Q: The target is beta-hydroxyacyl-ACP dehydratase from Planctomycetota.

Target sequence: MSIDAIIDPATIDTEQVVFGPEEIRRRNFQRNDMELLHRIVHFDPENSTIAGVHEVKDDAFWTSGHFPDRPLLPGVLMIETAGQLCSFYYGEASGNEDDIVGFAACENVRFKGIVEPGNELLMVGEMIALRSRLAKFSAQGYVNGERVFEGTIVGMKI

Starting minibinder: SDYLEINGKNYLLGVDDDTDIKFVIADKDEELEKEIKKRYPNVKATEVELGKGRTYVRYEIKS

The two are predicted to dock like this:
């Protein structure tokens, strides 16, 4: 059973670059193979929404093992992509460049579709609580306009 | 949830629990800023430029 869309994915221009990799690295501390969020394509702090793209590559670190002869994006990496989106929003909204935001919890997570190399994963999020030590973030992921992921991410300042 | 309603629109109210400073981020809008300053005369407003030339204002509200 689907929940209402945070933003209709058809209204988001996934080719727009609001923030590129260098701006993402300024806020997020993941590097190299853990850089799962490749661009921010929508950022609206007035309405507390953000969207970013994870380009799913056929040479990503997980493709040889998950699964041999059938590479499928692991569900836990959809959670991680949502976490990187949440962390980026937190840094932009707070103005802080020094805080690492880690996972405290994931709530009501559902994996609703398969994601394969060549797909573009659009992760859409809404910040629903923003505190000095804690962020609560609703996230919904899409491939070709179809929902493949939804859940709530609770982040905590480390 | 912590929201601040201004002119019929809800804004996410960020909170710094260590200092009790609360803040709202909004598009630059003269009528909105006037209403915020009317309600919170001591508000600190800081302009923030974000990608592609978009400007937002961070309003720090200290009670």

A: All structures and binding effects discussed here are computed predictions, not experimental measurements.

Q: What does V48R+S63N do to the starting design?

A: It gives a far better predicted binder, and both mutations carry forward. The start has no reliable bound arrangement, whereas binder Arg48, on strand 5, now forms a salt bridge with target Glu92, despite the target's nearby Arg26 and Arg27. Asn63, at the binder's end, makes no lasting contact. The charge pair is the likelier explanation, though the mutations are not separated.

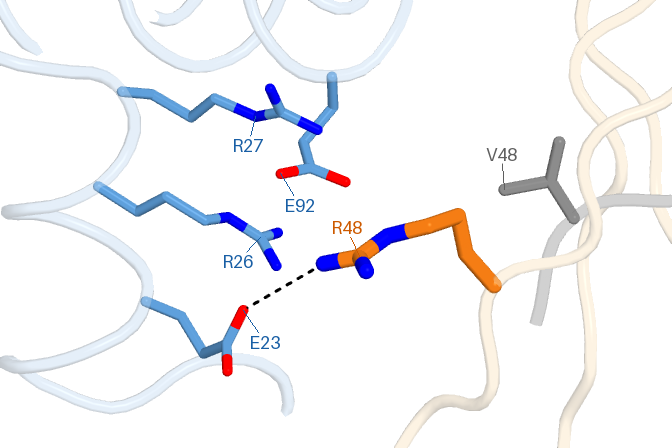
V48R near target Arg26, Arg27 and Glu92, with the old side chain gray, the new one orange and target residues blue. Only one of the repeated predictions is pictured each time, with dashes for its possible hydrogen bonds; some don't hold up in repeat predictions, and the text doesn't count them.

Q: How does N10Y+Y56W compare with the best design so far?

A: The calculation strongly disfavors it. Binder position 10, on strand 2, only grazes target Glu46 either way. On strand 6, Trp56 still lies against target Phe43 and Glu92 but loses tyrosine's hydrogen bonds to the Glu92 side chain and backbone, suggesting that the hydroxyl matters.

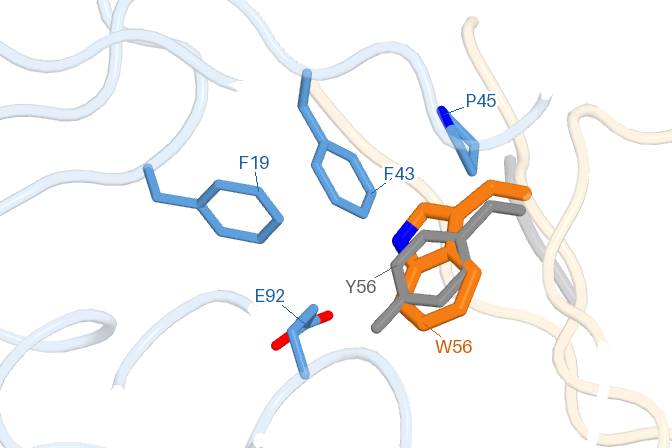
Y56W beside target Phe43 and Glu92.

Q: And D27Y+E49P?

A: This design is favored and becomes the best design so far. On binder strand 4, Asp27 sits close to the target's acidic Asp44 and Glu46. Tyr27 removes that likely repulsion, rests along target Asp44, Pro45 and Glu46, and hydrogen-bonds to Asp44 and, through its backbone, Glu46. Binder position 49 has no stable contact before or after, although proline could contribute indirectly.

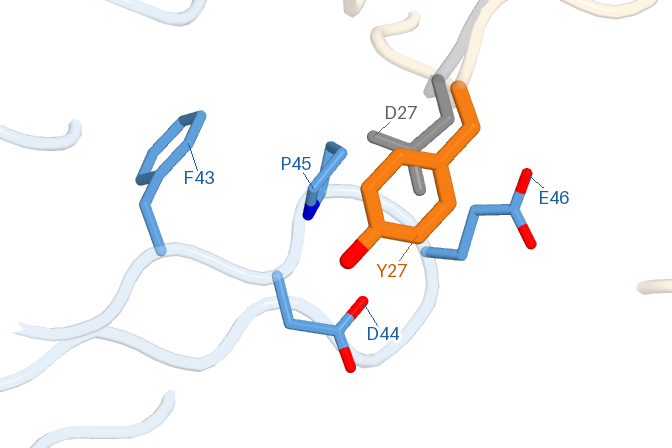
D27Y beside target Asp44, Pro45 and Glu46.

Q: What happens with L50V+Y56R?

A: Predicted binding is far poorer, and the binder can no longer be placed reliably. Its Leu50, on strand 5, ordinarily covers target Phe19 and Phe43, and its Tyr56 also meets Phe43. A shorter side chain and a charged one probably suit this aromatic patch badly.

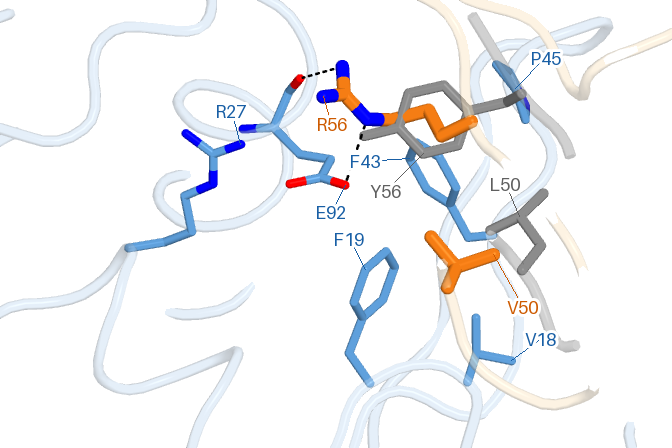
L50V+Y56R near target Phe19, Phe43 and Glu92.

Q: What about Y56Q+R58N?

A: It is heavily disfavored, with no dependable binding mode. Binder Tyr56 and Arg58 normally hydrogen-bond from strand 6 to the end of a target helix, at Glu92 and Ala93. The replacements remain polar but may lack the necessary shape and reach.

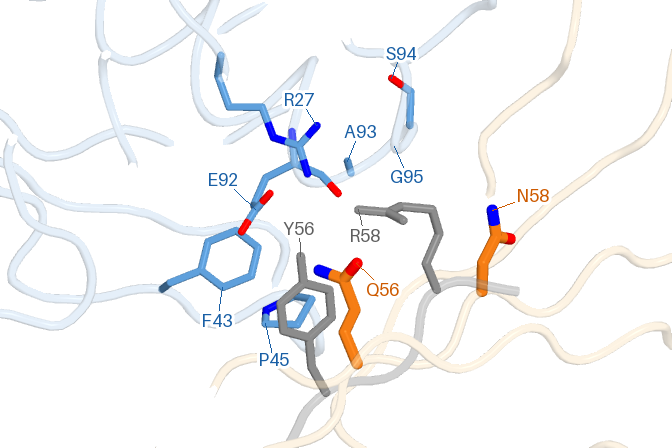
Y56Q+R58N near target Phe43, Glu92 and Ala93.

Q: How does D18Y fare?

A: Predicted binding is about the same, and the mutation is not kept. In this binder loop, Asp18 forms a salt bridge with target Lys157, while Tyr18 leans against target Ser132, Arg133 and Lys157. The added surface contact may offset the lost charge pair.

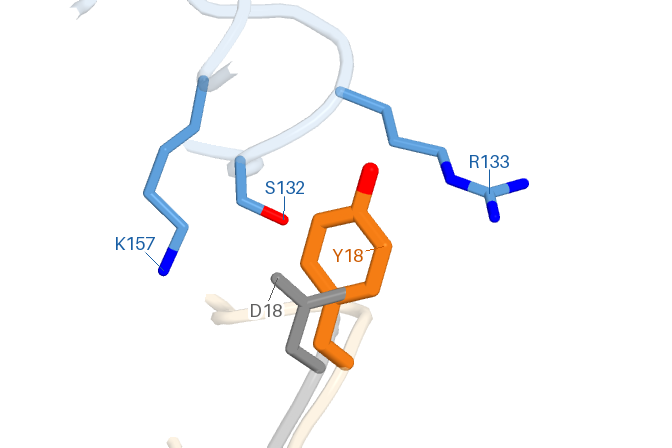
D18Y beside target Ser132, Arg133 and Lys157.

Q: What comes of Y27S+L50E?

A: It is a much poorer predicted binder. Binder Ser27 hydrogen-bonds to target Glu46 but gives up the ring's broad contact, while binder Glu50 leaves target Phe43 and puts a charge against nonpolar Val18 and Phe19. Salt bridges from binder Lys9 and Asp16 also disappear. Either mutation could be costly.

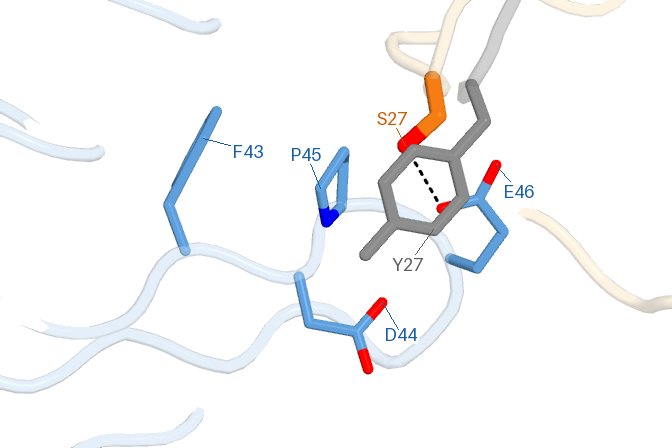
Y27S beside target Asp44, Pro45 and Glu46.

Q: And Y56R+R58L?

A: The calculation strongly disfavors this pair and finds no convincing placement. The binder loses the ring that meets target Phe43, and leucine's side chain cannot replace arginine's hydrogen bonds to the target backbone. Their separate costs are unclear.

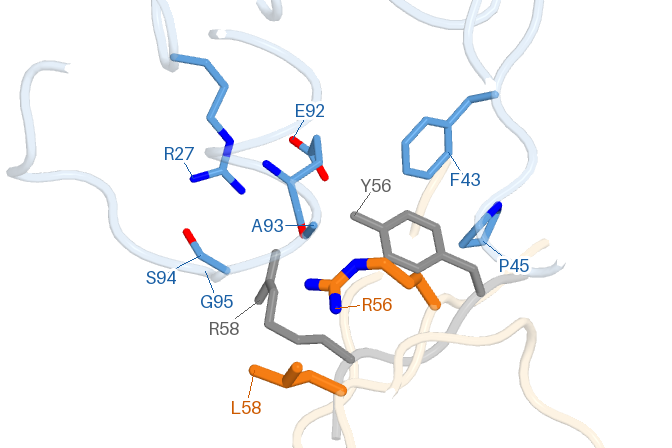
Y56R+R58L near target Phe43, Glu92 and Ala93.

Q: What does F23V do?

A: It makes a far poorer predicted binder. Binder Phe23, on strand 4, nestles against target Ala93, Ser94 and Leu130, whereas valine only brushes the first two. Binder Asp16 and Asp18 also lose their salt bridges to target Lys157. Being hydrophobic is apparently not enough without the ring's reach.

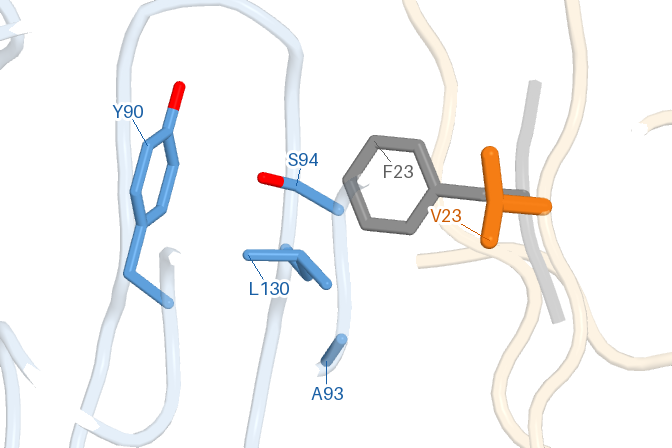
F23V beside target Ala93, Ser94 and Leu130.

Q: How about I25A+R58L?

A: This design is sharply disfavored. Ile25, on binder strand 4, fits against target Pro45, Tyr89 and Ala93, while alanine scarcely reaches the surface. Binder Leu58 retains contact with target Ser94 but none of arginine's hydrogen bonds. Both losses plausibly contribute.

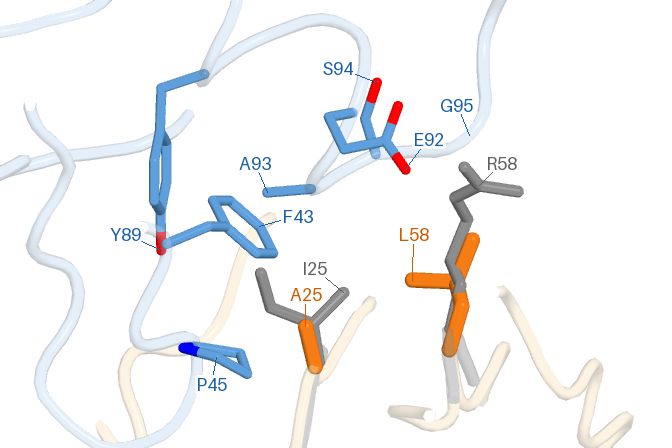
I25A+R58L near target Pro45, Tyr89, Ala93 and Ser94.

Q: Where does F23Y+R48I land?

A: It is a poorer predicted binder. Binder Tyr23 keeps target Ala93 and Ser94 but loses Leu130, perhaps because the hydroxyl fits awkwardly. The binder's uncharged Ile48 cannot maintain the salt bridge to target Glu92, so either mutation may be responsible.

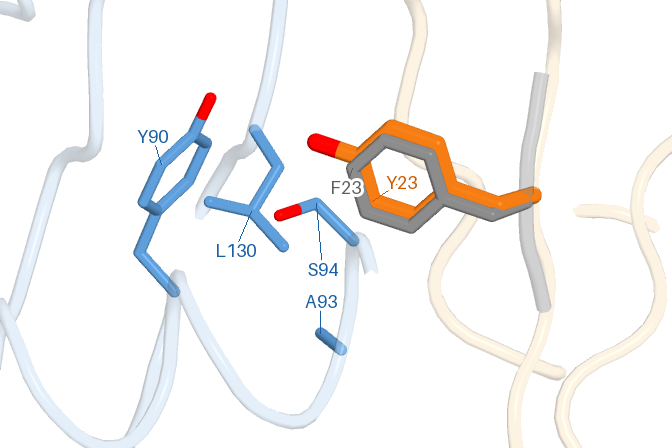
F23Y beside target Ala93, Ser94 and Leu130.

Q: What is the effect of A26E?

A: It is strongly disfavored, leaving no well-defined complex. Binder Ala26, on strand 4, sits against target Glu46. Glutamate would add bulk and a like charge there, so crowding or repulsion is a reasonable inference.

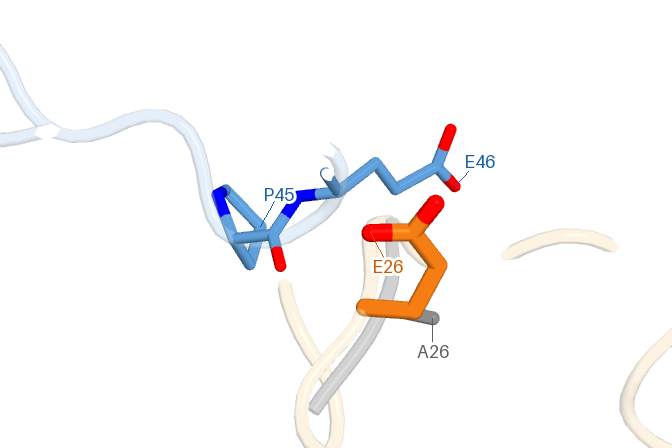
A26E laid onto the earlier design's pose, beside target Pro45 and Glu46.

Q: And D18E+R58L?

A: Predicted binding is much poorer. The salt bridge from binder position 18 shifts from target Lys157 to Arg133, and binder Asp16 loses Lys157 too. Binder Leu58 again touches only target Ser94, consistent with a need for hydrogen bonding there, though this design does not isolate it.

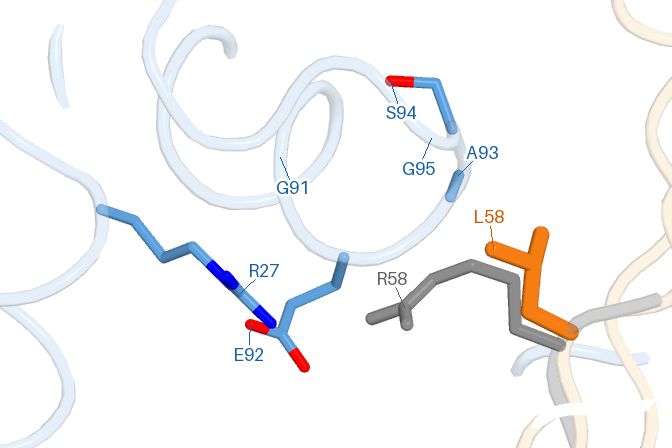
R58L beside target Glu92, Ala93 and Ser94.

Q: What happens with F23A?

A: The calculation heavily disfavors it, and the binder's placement becomes uncertain. Alanine removes the ring spanning target Ala93, Ser94 and Leu130. Together with the valine result, this suggests that binder Phe23 is an anchor.

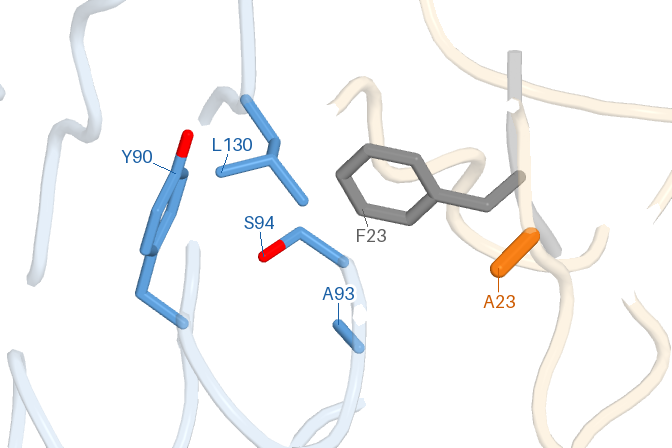
F23A beside target Ala93, Ser94 and Leu130.

Q: How does D17S+R58N compare?

A: It is disfavored. Asp17, in a binder loop, forms a salt bridge with target Arg131 and hydrogen-bonds to Ser132 and Arg133, and serine sustains none of this. Binder Asn58 keeps a hydrogen bond to the backbone of target Ala93 but not Glu92. The salt bridge from binder Arg48 also goes, so the cost may be spread widely.

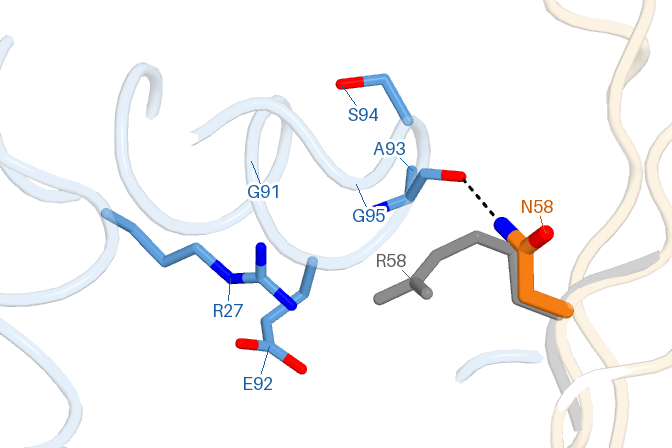
R58N beside target Glu92, Ala93 and Ser94.

Q: What about K52D?

A: This is a better predicted binder and becomes the best design so far. In a binder loop, Asp52 still touches target Gln16 but loses lysine's hydrogen bond, which does not explain a gain. Nearby, binder Gly51 gains a backbone-to-backbone hydrogen bond with target Val18, which binder Leu50 now touches too. The loop may simply settle more favorably.

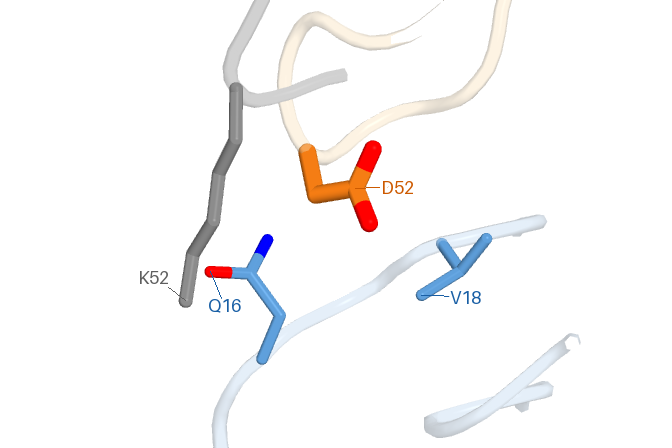
K52D beside target Gln16 and Val18.

Q: What does F23H+Y56H give?

A: It gives a far poorer predicted binder. Binder His23 loses target Leu130. Binder His56 still meets target Phe43 and hydrogen-bonds to the Glu92 side chain, but no longer to its backbone. These smaller, more polar rings seem to reproduce only part of the original fit.

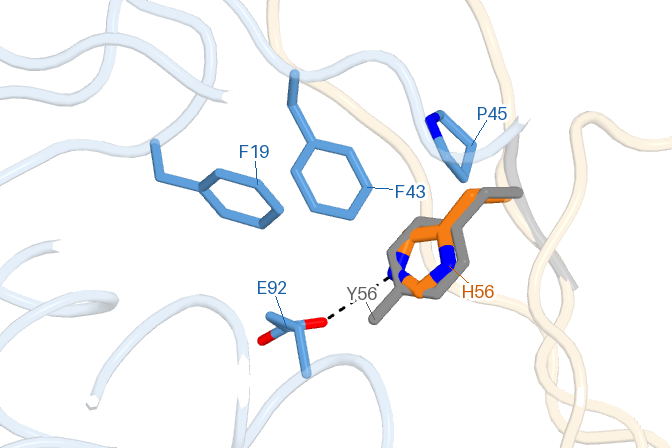
Y56H beside target Phe43 and Glu92.

Q: And G14M+D18W?

A: The calculation disfavors it. On binder strand 3, Gly14 hardly reaches target Leu130, while methionine contacts both Leu130 and Ala93. However, binder Leu12 loses Leu130, and binder Val15 loses its backbone hydrogen bond with target Ser132. Binder Trp18 trades salt bridges with target Arg133 and Lys157 for surface contact. The added bulk may displace more than it contributes.

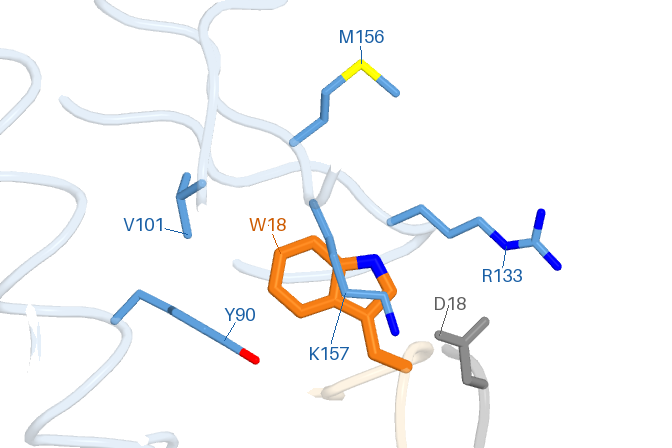
D18W beside target Arg133 and Lys157.

Q: Which design is best overall?

A: The one carrying D27Y+V48R+E49P+K52D+S63N, a far better predicted binder than the start, with a confidently modelled interface.

Its sequence: SDYLEINGKNYLLGVDDDTDIKFVIAYKDEELEKEIKKRYPNVKATERPLGDGRTYVRYEIKN

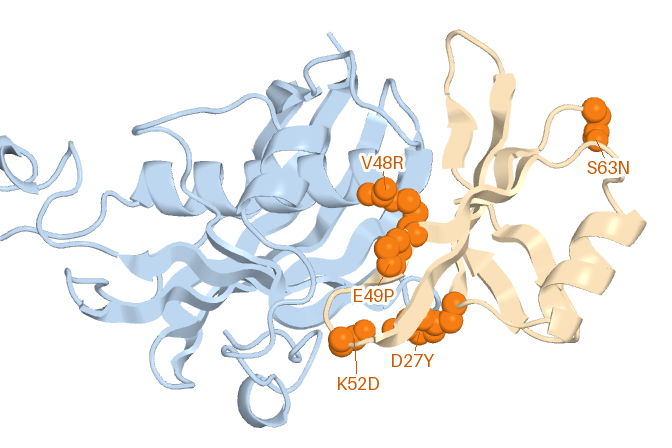
The final complex, with the target pale blue, the binder pale orange and side chains that differ from the start as orange spheres.

Q: What does this target want from a binder?

A: The predictions favor a well-fitted nonpolar center: binder Phe23 against target Ala93 and Leu130, binder Ile25 against target Pro45 and Tyr89, and binder Leu50 against target Phe19 and Phe43. Beside it, they favor tyrosine at binder positions 27 and 56, combining broad contact with hydrogen bonds, and arginine at 48 and 58, engaging the side chain and backbone of target Glu92 respectively.

At the edges, the favored design sets binder Asp16, Asp17 and Asp18 against the target's basic Arg131, Arg133 and Lys157, though position 18 tolerates tyrosine. Binder Val15 and Gly51 pair with the target backbone, and aspartate is preferred to lysine at binder position 52.

The predictions argue against shrinking binder Phe23 or placing acidic side chains near target Glu46. Designs replacing binder Ile25, Leu50, Tyr56 or Arg58 are also disfavored, although that evidence comes entirely from paired mutations.